Target, poly(3-hydroxyalkanoate) depolymerase from Bacillales: MNRQEITAVIIKNLYEIVPELEGRELRPEDRLSDLGLNSIDRADLISMVMEDLSLLQNQRSQFVGMSSIGELADGFLGKL

Starting design, an 80-residue minibinder: SEEDKRLIREAIKRAKEVREEIMGMSKPEEIKKKIEEFLSYLEKVREEVSPEYRKDVEFVKEFSIEEFLKVLEEVIAELQ

The two are predicted to dock like this:
Amino acid sequence: MNRQEITAVIIKNLYEIVPELEGRELRPEDRLSDLGLNSIDRADLISMVMEDLSLLQNQRSQFVGMSSIGELADGFLGKL
Amino acid sequence: SEEDKRLIREAIKRAKEVREEIMGMSKPEEIKKKIEEFLSYLEKVREEVSPEYRKDVEFVKEFSIEEFLKVLEEVIAELQ
Repeated sequence: MNRQEITAVIIKNLYEIVPELEGRELRPEDRLSDLGLNSIDRADLISMVMEDLSLLQNQRSQFVGMSSIGELADGFLGKL
Repeated sequence: SEEDKRLIREAIKRAKEVREEIMGMSKPEEIKKKIEEFLSYLEKVREEVSPEYRKDVEFVKEFSIEEFLKVLEEVIAELQ
């Protein structure tokens, strides 16, 4: 998978967590906190994306400091 | 296993519920008590999941504590 495909998976799951984002164009530079995600929502997002990408669940802690869609996409890309 | 994954998803759901409850509280002692009850719940979840999922429980705990402390700090600031 490439960065664009991983970004699409992240965005899909963002719409599930914050339905109010539907219709808004989301970009890699968008910060998760600016999109309305609290810390628990970020944990939820990371878990959902890891499940969609079939990644080992015990790797979640590596994404704790990532705050934007692009940072998450880069982090997931490096694990694939 | 699917049961382990269900337990983790339920723990995230409970964390979101606890956040909503403490957002409605005005007394720091009530918030602290609710947080302690949730942490006790997470310890039971940690004991119940397979060993390879215990890091997932720690992941949920870390993000939940981060969020709950933000809520607590806001309540304390309003007492100023």

The site spans the target's N38 to E51, mostly helical, and Q57 to V64. It mixes nonpolar side chains (I40, A43, I46, V64) with charged ones (D41, R42, D44, E51, R60), and the binder meets it with helices 1 and 3. Every structure and effect described here is computed, and none comes from a binding measurement. Each mutant is compared with the current lead, initially the starting design.

## Position 16

K16→E is predicted to bind far more weakly. On helix 1, the lysine lies against the target's I40 and forms a salt bridge with its D44, whereas the mutant cannot be placed reliably. An acid facing the target's D41 and D44 probably turns attraction into repulsion.

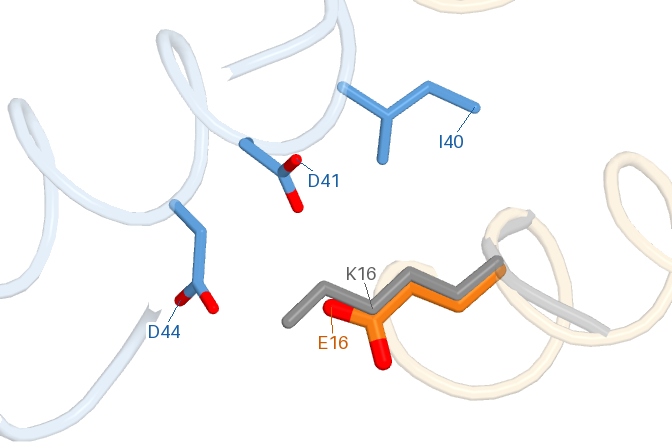
K16→E beside target I40, D41 and D44, with the old side chain gray, the new one orange and target residues blue. Only one of the repeated predictions is pictured each time, with dashes for its possible hydrogen bonds; the discussion ignores those that don't recur across predictions.

## Position 59

F59→G is predicted to be tolerated, with no real change, so the lead stays. The ring on helix 3 covers the target's A43, I46, R60 and S61; glycine only grazes S61. New contacts from binder K5 to target Q57 and binder D56 to target N58 may offset the loss.

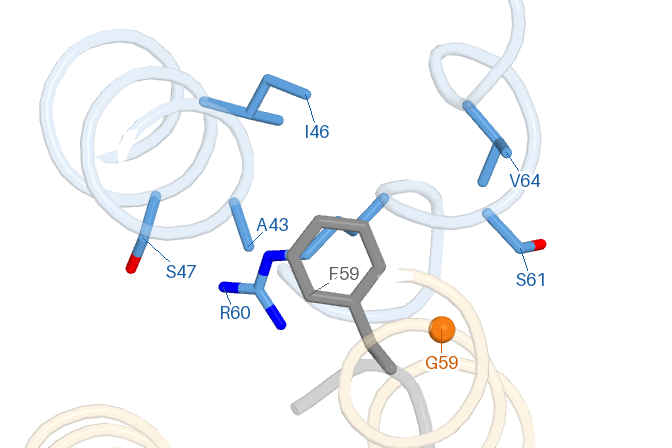
F59→G with target A43, I46, R60 and S61.

## Positions 9 and 15

R9→Y + A15→I is predicted to be very damaging. In the lead, R9 just reaches the target's E51 and A15 sits against its I40. The mutant has no dependable binding mode. Isoleucine may crowd a spot that fits a methyl group, but the tyrosine could also be responsible.

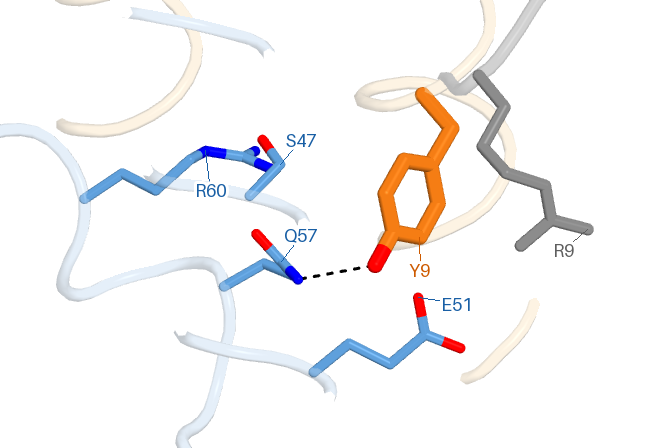
R9→Y with target S47, E51, Q57 and R60.

## Positions 16 and 64

With K16→I + S64→A, the design is predicted to bind much more weakly, and its placement becomes uncertain. Isoleucine cannot keep the salt bridge to the target's D44, while alanine removes a hydroxyl from a residue that brushes the target's I40. The two effects cannot be separated.

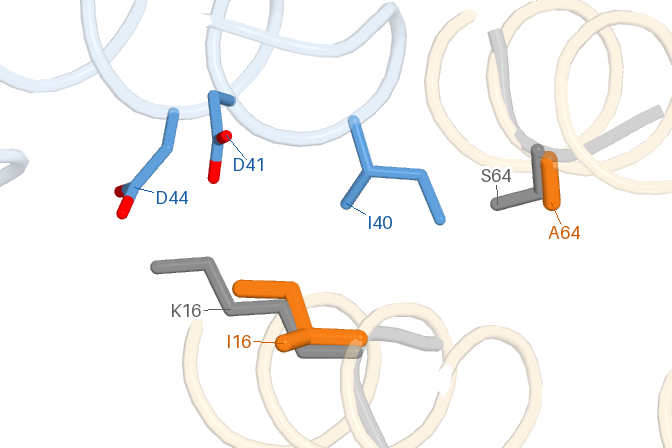
K16→I + S64→A near target I40, D41 and D44.

## Positions 56, 59, 67 and 68

D56→R + F59→W + E67→R + F68→V is predicted to be severely damaging, and no convincing complex emerges. The swaps remove the acids that pair with the target's R60 and hydrogen-bond to its S39, enlarge the ring over its A43 and I46, and shrink a side chain touching its I40. Any of these could contribute.

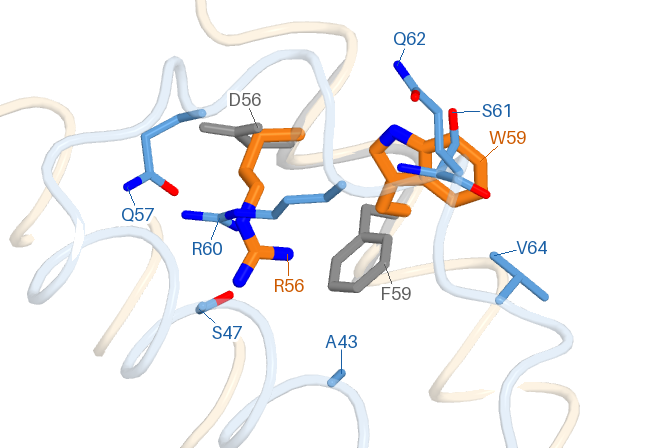
F59→W and D56→R with target A43, Q57, R60 and S61.

## Positions 34, 52, 53 and 62

K34→A + E52→S + Y53→W + E62→H is predicted to bind more tightly and becomes the current lead. W53 reaches the target's Q57, where tyrosine made no lasting contact, and H62 rests on its V64, which glutamate only skimmed. Binder A34 and S52 have no steady partner, and F59 loses the target's S61. The new ring contacts plausibly help, though no swap is isolated.

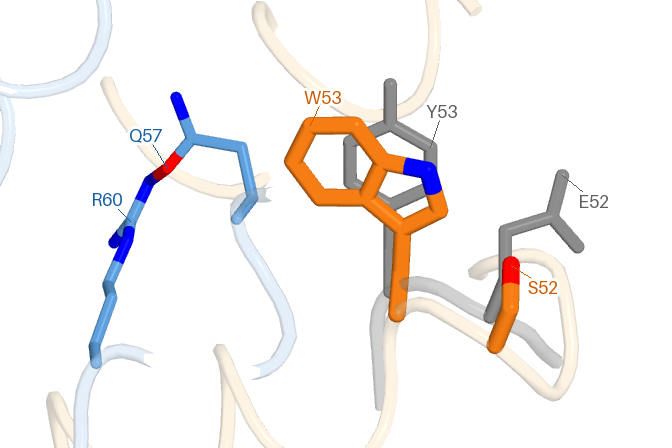
Y53→W and E52→S with target Q57 and R60.

## Positions 64 and 67

S64→V + E67→L is predicted to bind far more weakly, with no reliable docking. Binder E67 hydrogen-bonds to both the backbone and side chain of the target's S39, at the start of a helix, where acids are generally favorable. Leucine can make neither bond. Valine may also be too bulky near the target's I40.

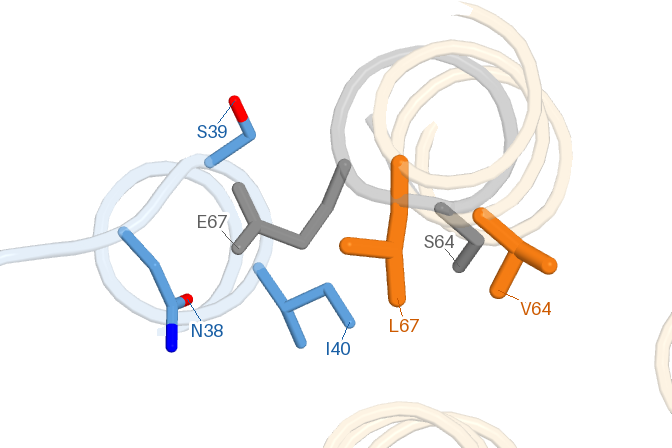
E67→L + S64→V beside target N38, S39 and I40.

## Position 5

K5→N is predicted to be advantageous and is carried forward. Lysine hardly engages the target's E51, while asparagine touches its L56 and hydrogen-bonds to its R60. That arginine also gains packing from binder I8 and a bond to its backbone from binder D56. A short, neutral amide probably suits the arginine better than another positive charge.

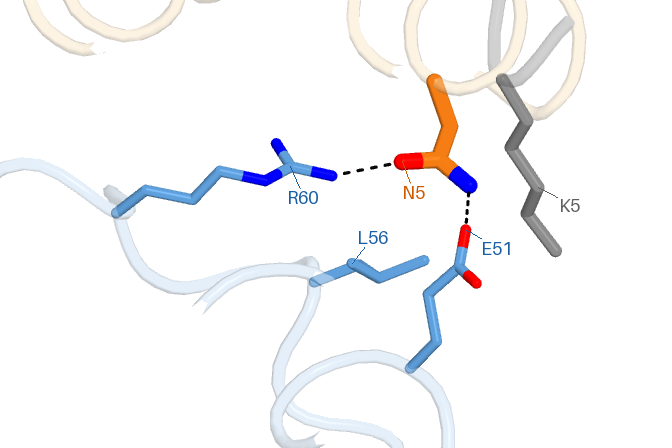
K5→N with target E51, L56 and R60.

## Position 19

The R19→Y mutant is predicted to bind more weakly. Arginine lies along the target's N38 and I40, but tyrosine keeps only I40, and binder F63 loses touch with target R42. A flexible chain may follow this edge better than a rigid ring.

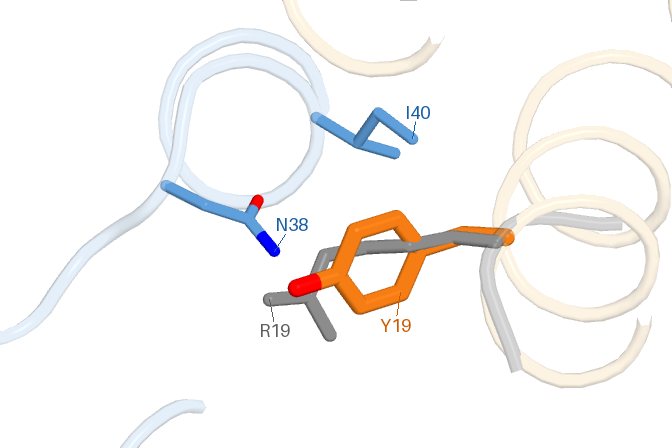
R19→Y beside target N38 and I40.

## Positions 16 and 71

K16→L + V71→I is predicted to bind more tightly, and both swaps join the lead. Leucine trades the salt bridge with the target's D44 for nonpolar contact with its I40, so that bridge appears dispensable. Binder position 71 has no steady target contact before or after, although it could contribute through the binder's own packing.

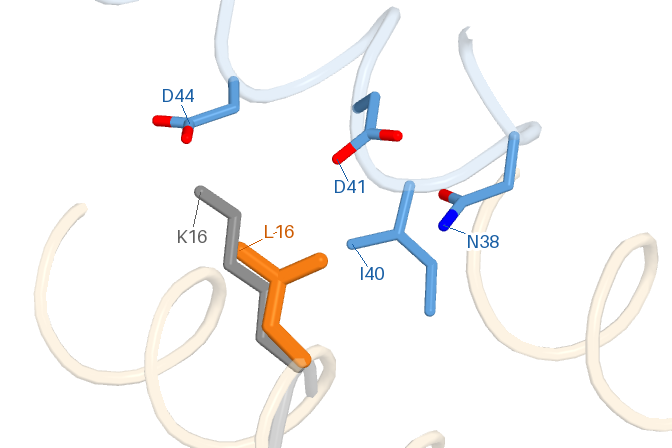
K16→L with target N38, I40, D41 and D44.

## Position 16 again

L16→H is predicted to be advantageous and gives the new lead. Histidine keeps the contact with the target's I40, adds its D41 and D44, and hydrogen-bonds to D44. A ring that both packs and donates a hydrogen bond seems well matched to this partly greasy, partly acidic patch. Farther away, binder contacts move from the target's L56 and Q59 to its Q57 and N58.

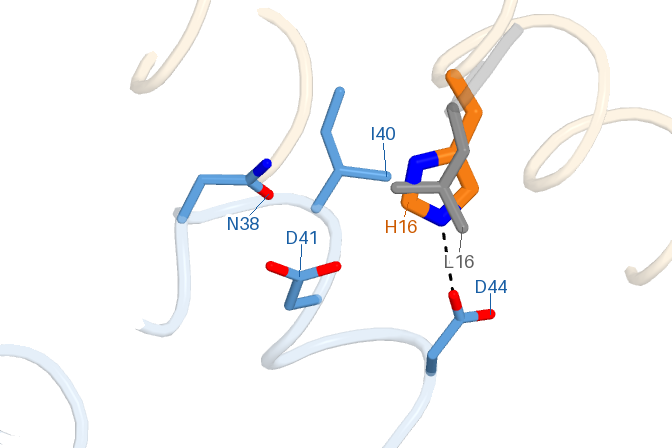
L16→H with target N38, I40, D41 and D44.

## Positions 53 and 64

W53→H + S64→F is predicted to be highly damaging and leaves the binding mode unresolved. A smaller ring replaces the one on the target's Q57 and N58, and a bulky one replaces the serine near its I40. Every mutant so far that alters binder S64 fares badly, which suggests serine matters, but each carries another swap.

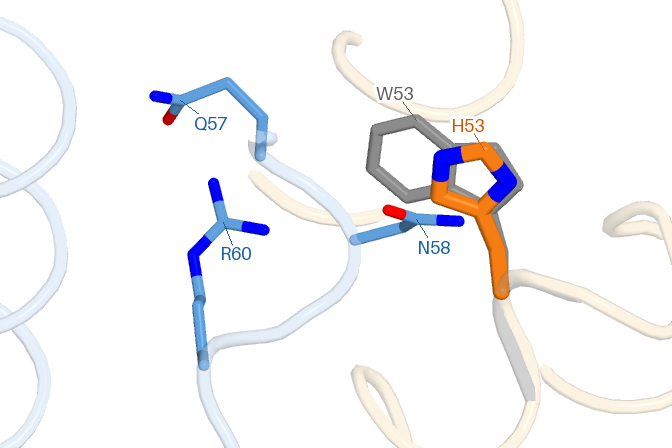
W53→H near target Q57, N58 and R60.

## Position 63

F63→L is predicted to bind more weakly. Leucine still meets the target's S39, R42, A43 and V64 but misses its I46. Among other rearrangements, binder K70 loses its hydrogen bond to target S39. The larger ring probably fills this nonpolar patch more completely.

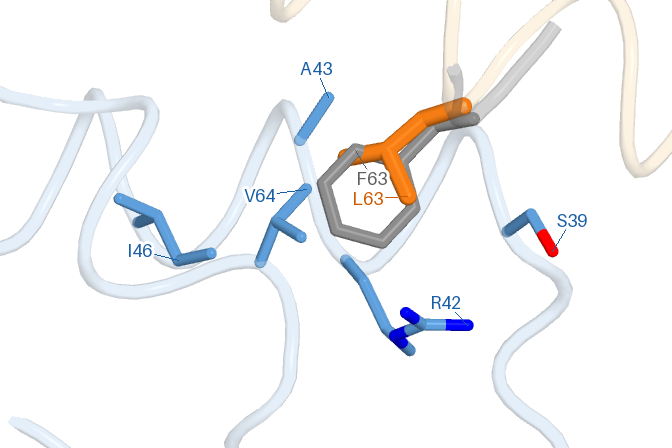
F63→L among target S39, R42, A43, I46 and V64.

## Position 32

K32→R is predicted to leave binding essentially unchanged and is not kept. The swap preserves the charge on helix 2, and neither side chain makes steady contact with the target.

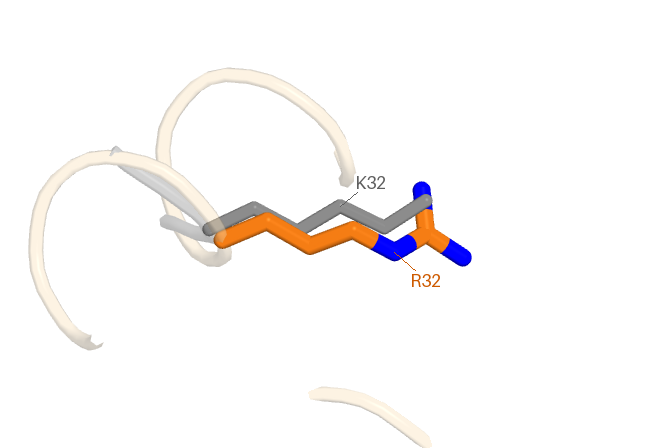
K32→R, with no target residue close enough to draw.

## Position 7

L7→K is predicted to be tolerated without benefit, so the lead stands. Although helix 1 forms part of the interface, neither leucine nor lysine engages the target consistently from here.

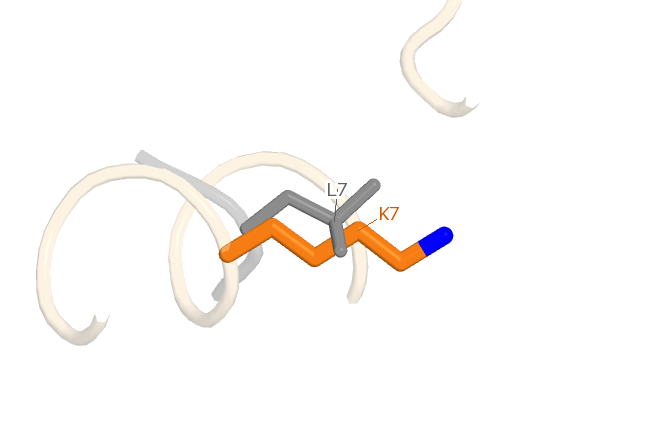
L7→K, with no target residue within drawing range.

## Position 56

D56→F is predicted to bind far more weakly. Aspartate holds the target's R60 through a salt bridge and a hydrogen bond to its backbone. Phenylalanine can do neither and lies against the target's S47 and M50 instead. The binder shifts, and its N5 and I8 also let go of the arginine, suggesting that the acid anchors this whole end.

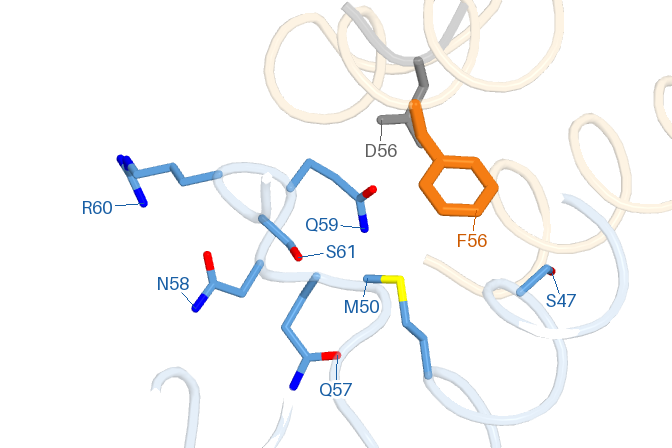
D56→F with target S47, M50, N58 and R60.

## Position 62

H62→Q is predicted to be damaging. Glutamine scarcely reaches the target's V64, where histidine rests, and binder E67 and K70 lose hydrogen bonds to target S39. The ring may help keep helix 3 seated.

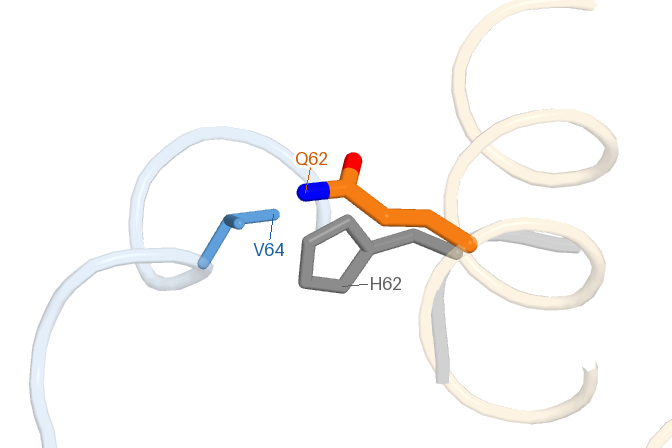
H62→Q beside target V64.

## Position 53

W53→N is predicted to be roughly neutral, and the lead keeps tryptophan. Asparagine gives up the contacts with the target's Q57 and N58, while binder N5 moves from target Q57 to L56. The large ring therefore seems to add little in this setting.

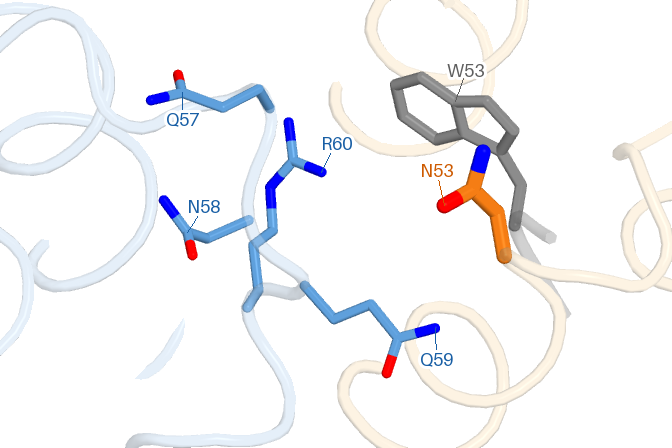
W53→N with target Q57, N58, Q59 and R60.

## Positions 16, 19, 59 and 63

H16→Y + R19→S + F59→I + F63→Y is predicted to bind much more weakly. Y16 hydrogen-bonds to the target's D41 and D44, but S19 only brushes its I40, I59 retains only its S61, and Y63 loses its R42 and I46. The lost packing, along with the broken salt bridge from binder E66 to target R42, apparently outweighs the new polar contacts.

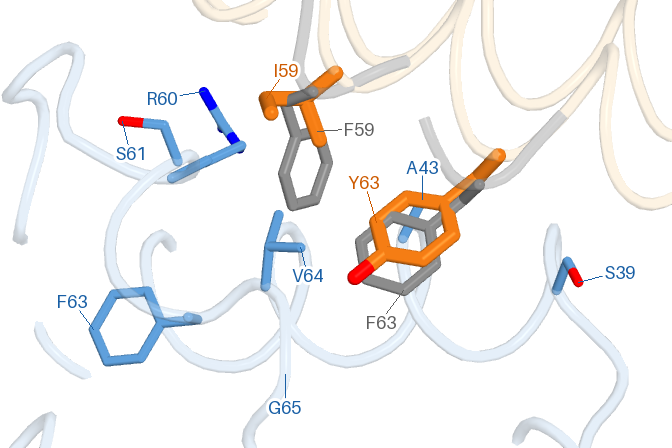
F63→Y and F59→I with target S39, A43, R60, S61 and V64.

## The overall lead and what the target wants

The best design is the lead produced by L16→H, which is predicted to bind far more tightly than the start. Relative to the start, it carries K5→N + K16→H + K34→A + E52→S + Y53→W + E62→H + V71→I.

Final sequence: SEEDNRLIREAIKRAHEVREEIMGMSKPEEIKKAIEEFLSYLEKVREEVSPSWRKDVEFVKHFSIEEFLKILEEVIAELQ

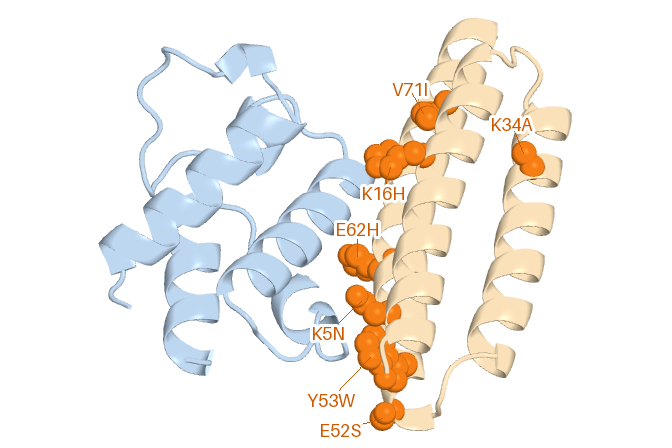
The final complex, with the target pale blue, the binder pale orange and side chains that differ from the start as orange spheres.

Around the target's R60, the predictions favor an aspartate at binder position 56 and a short, neutral hydrogen-bonding partner at 5. For the target's I40 and D44, they favor histidine at binder position 16, with arginine at 19 alongside. On helix 3, they prefer phenylalanine at 63 to reach the target's I46 and histidine at 62 to cover its V64. Binder E66, E67 and K70 supply the modelled hydrogen bonds to target S39.

On the binder, the predictions argue against an acid at 16, aromatic replacements at 19 or 56, and removing the rings at 62 or 63. Keeping A15, S64 and E67 also looks prudent, though that evidence comes only from combined swaps. Positions 7, 32, 53 and 59 accept the single swaps tried with little predicted effect, so even a residue with broad contacts can be replaceable.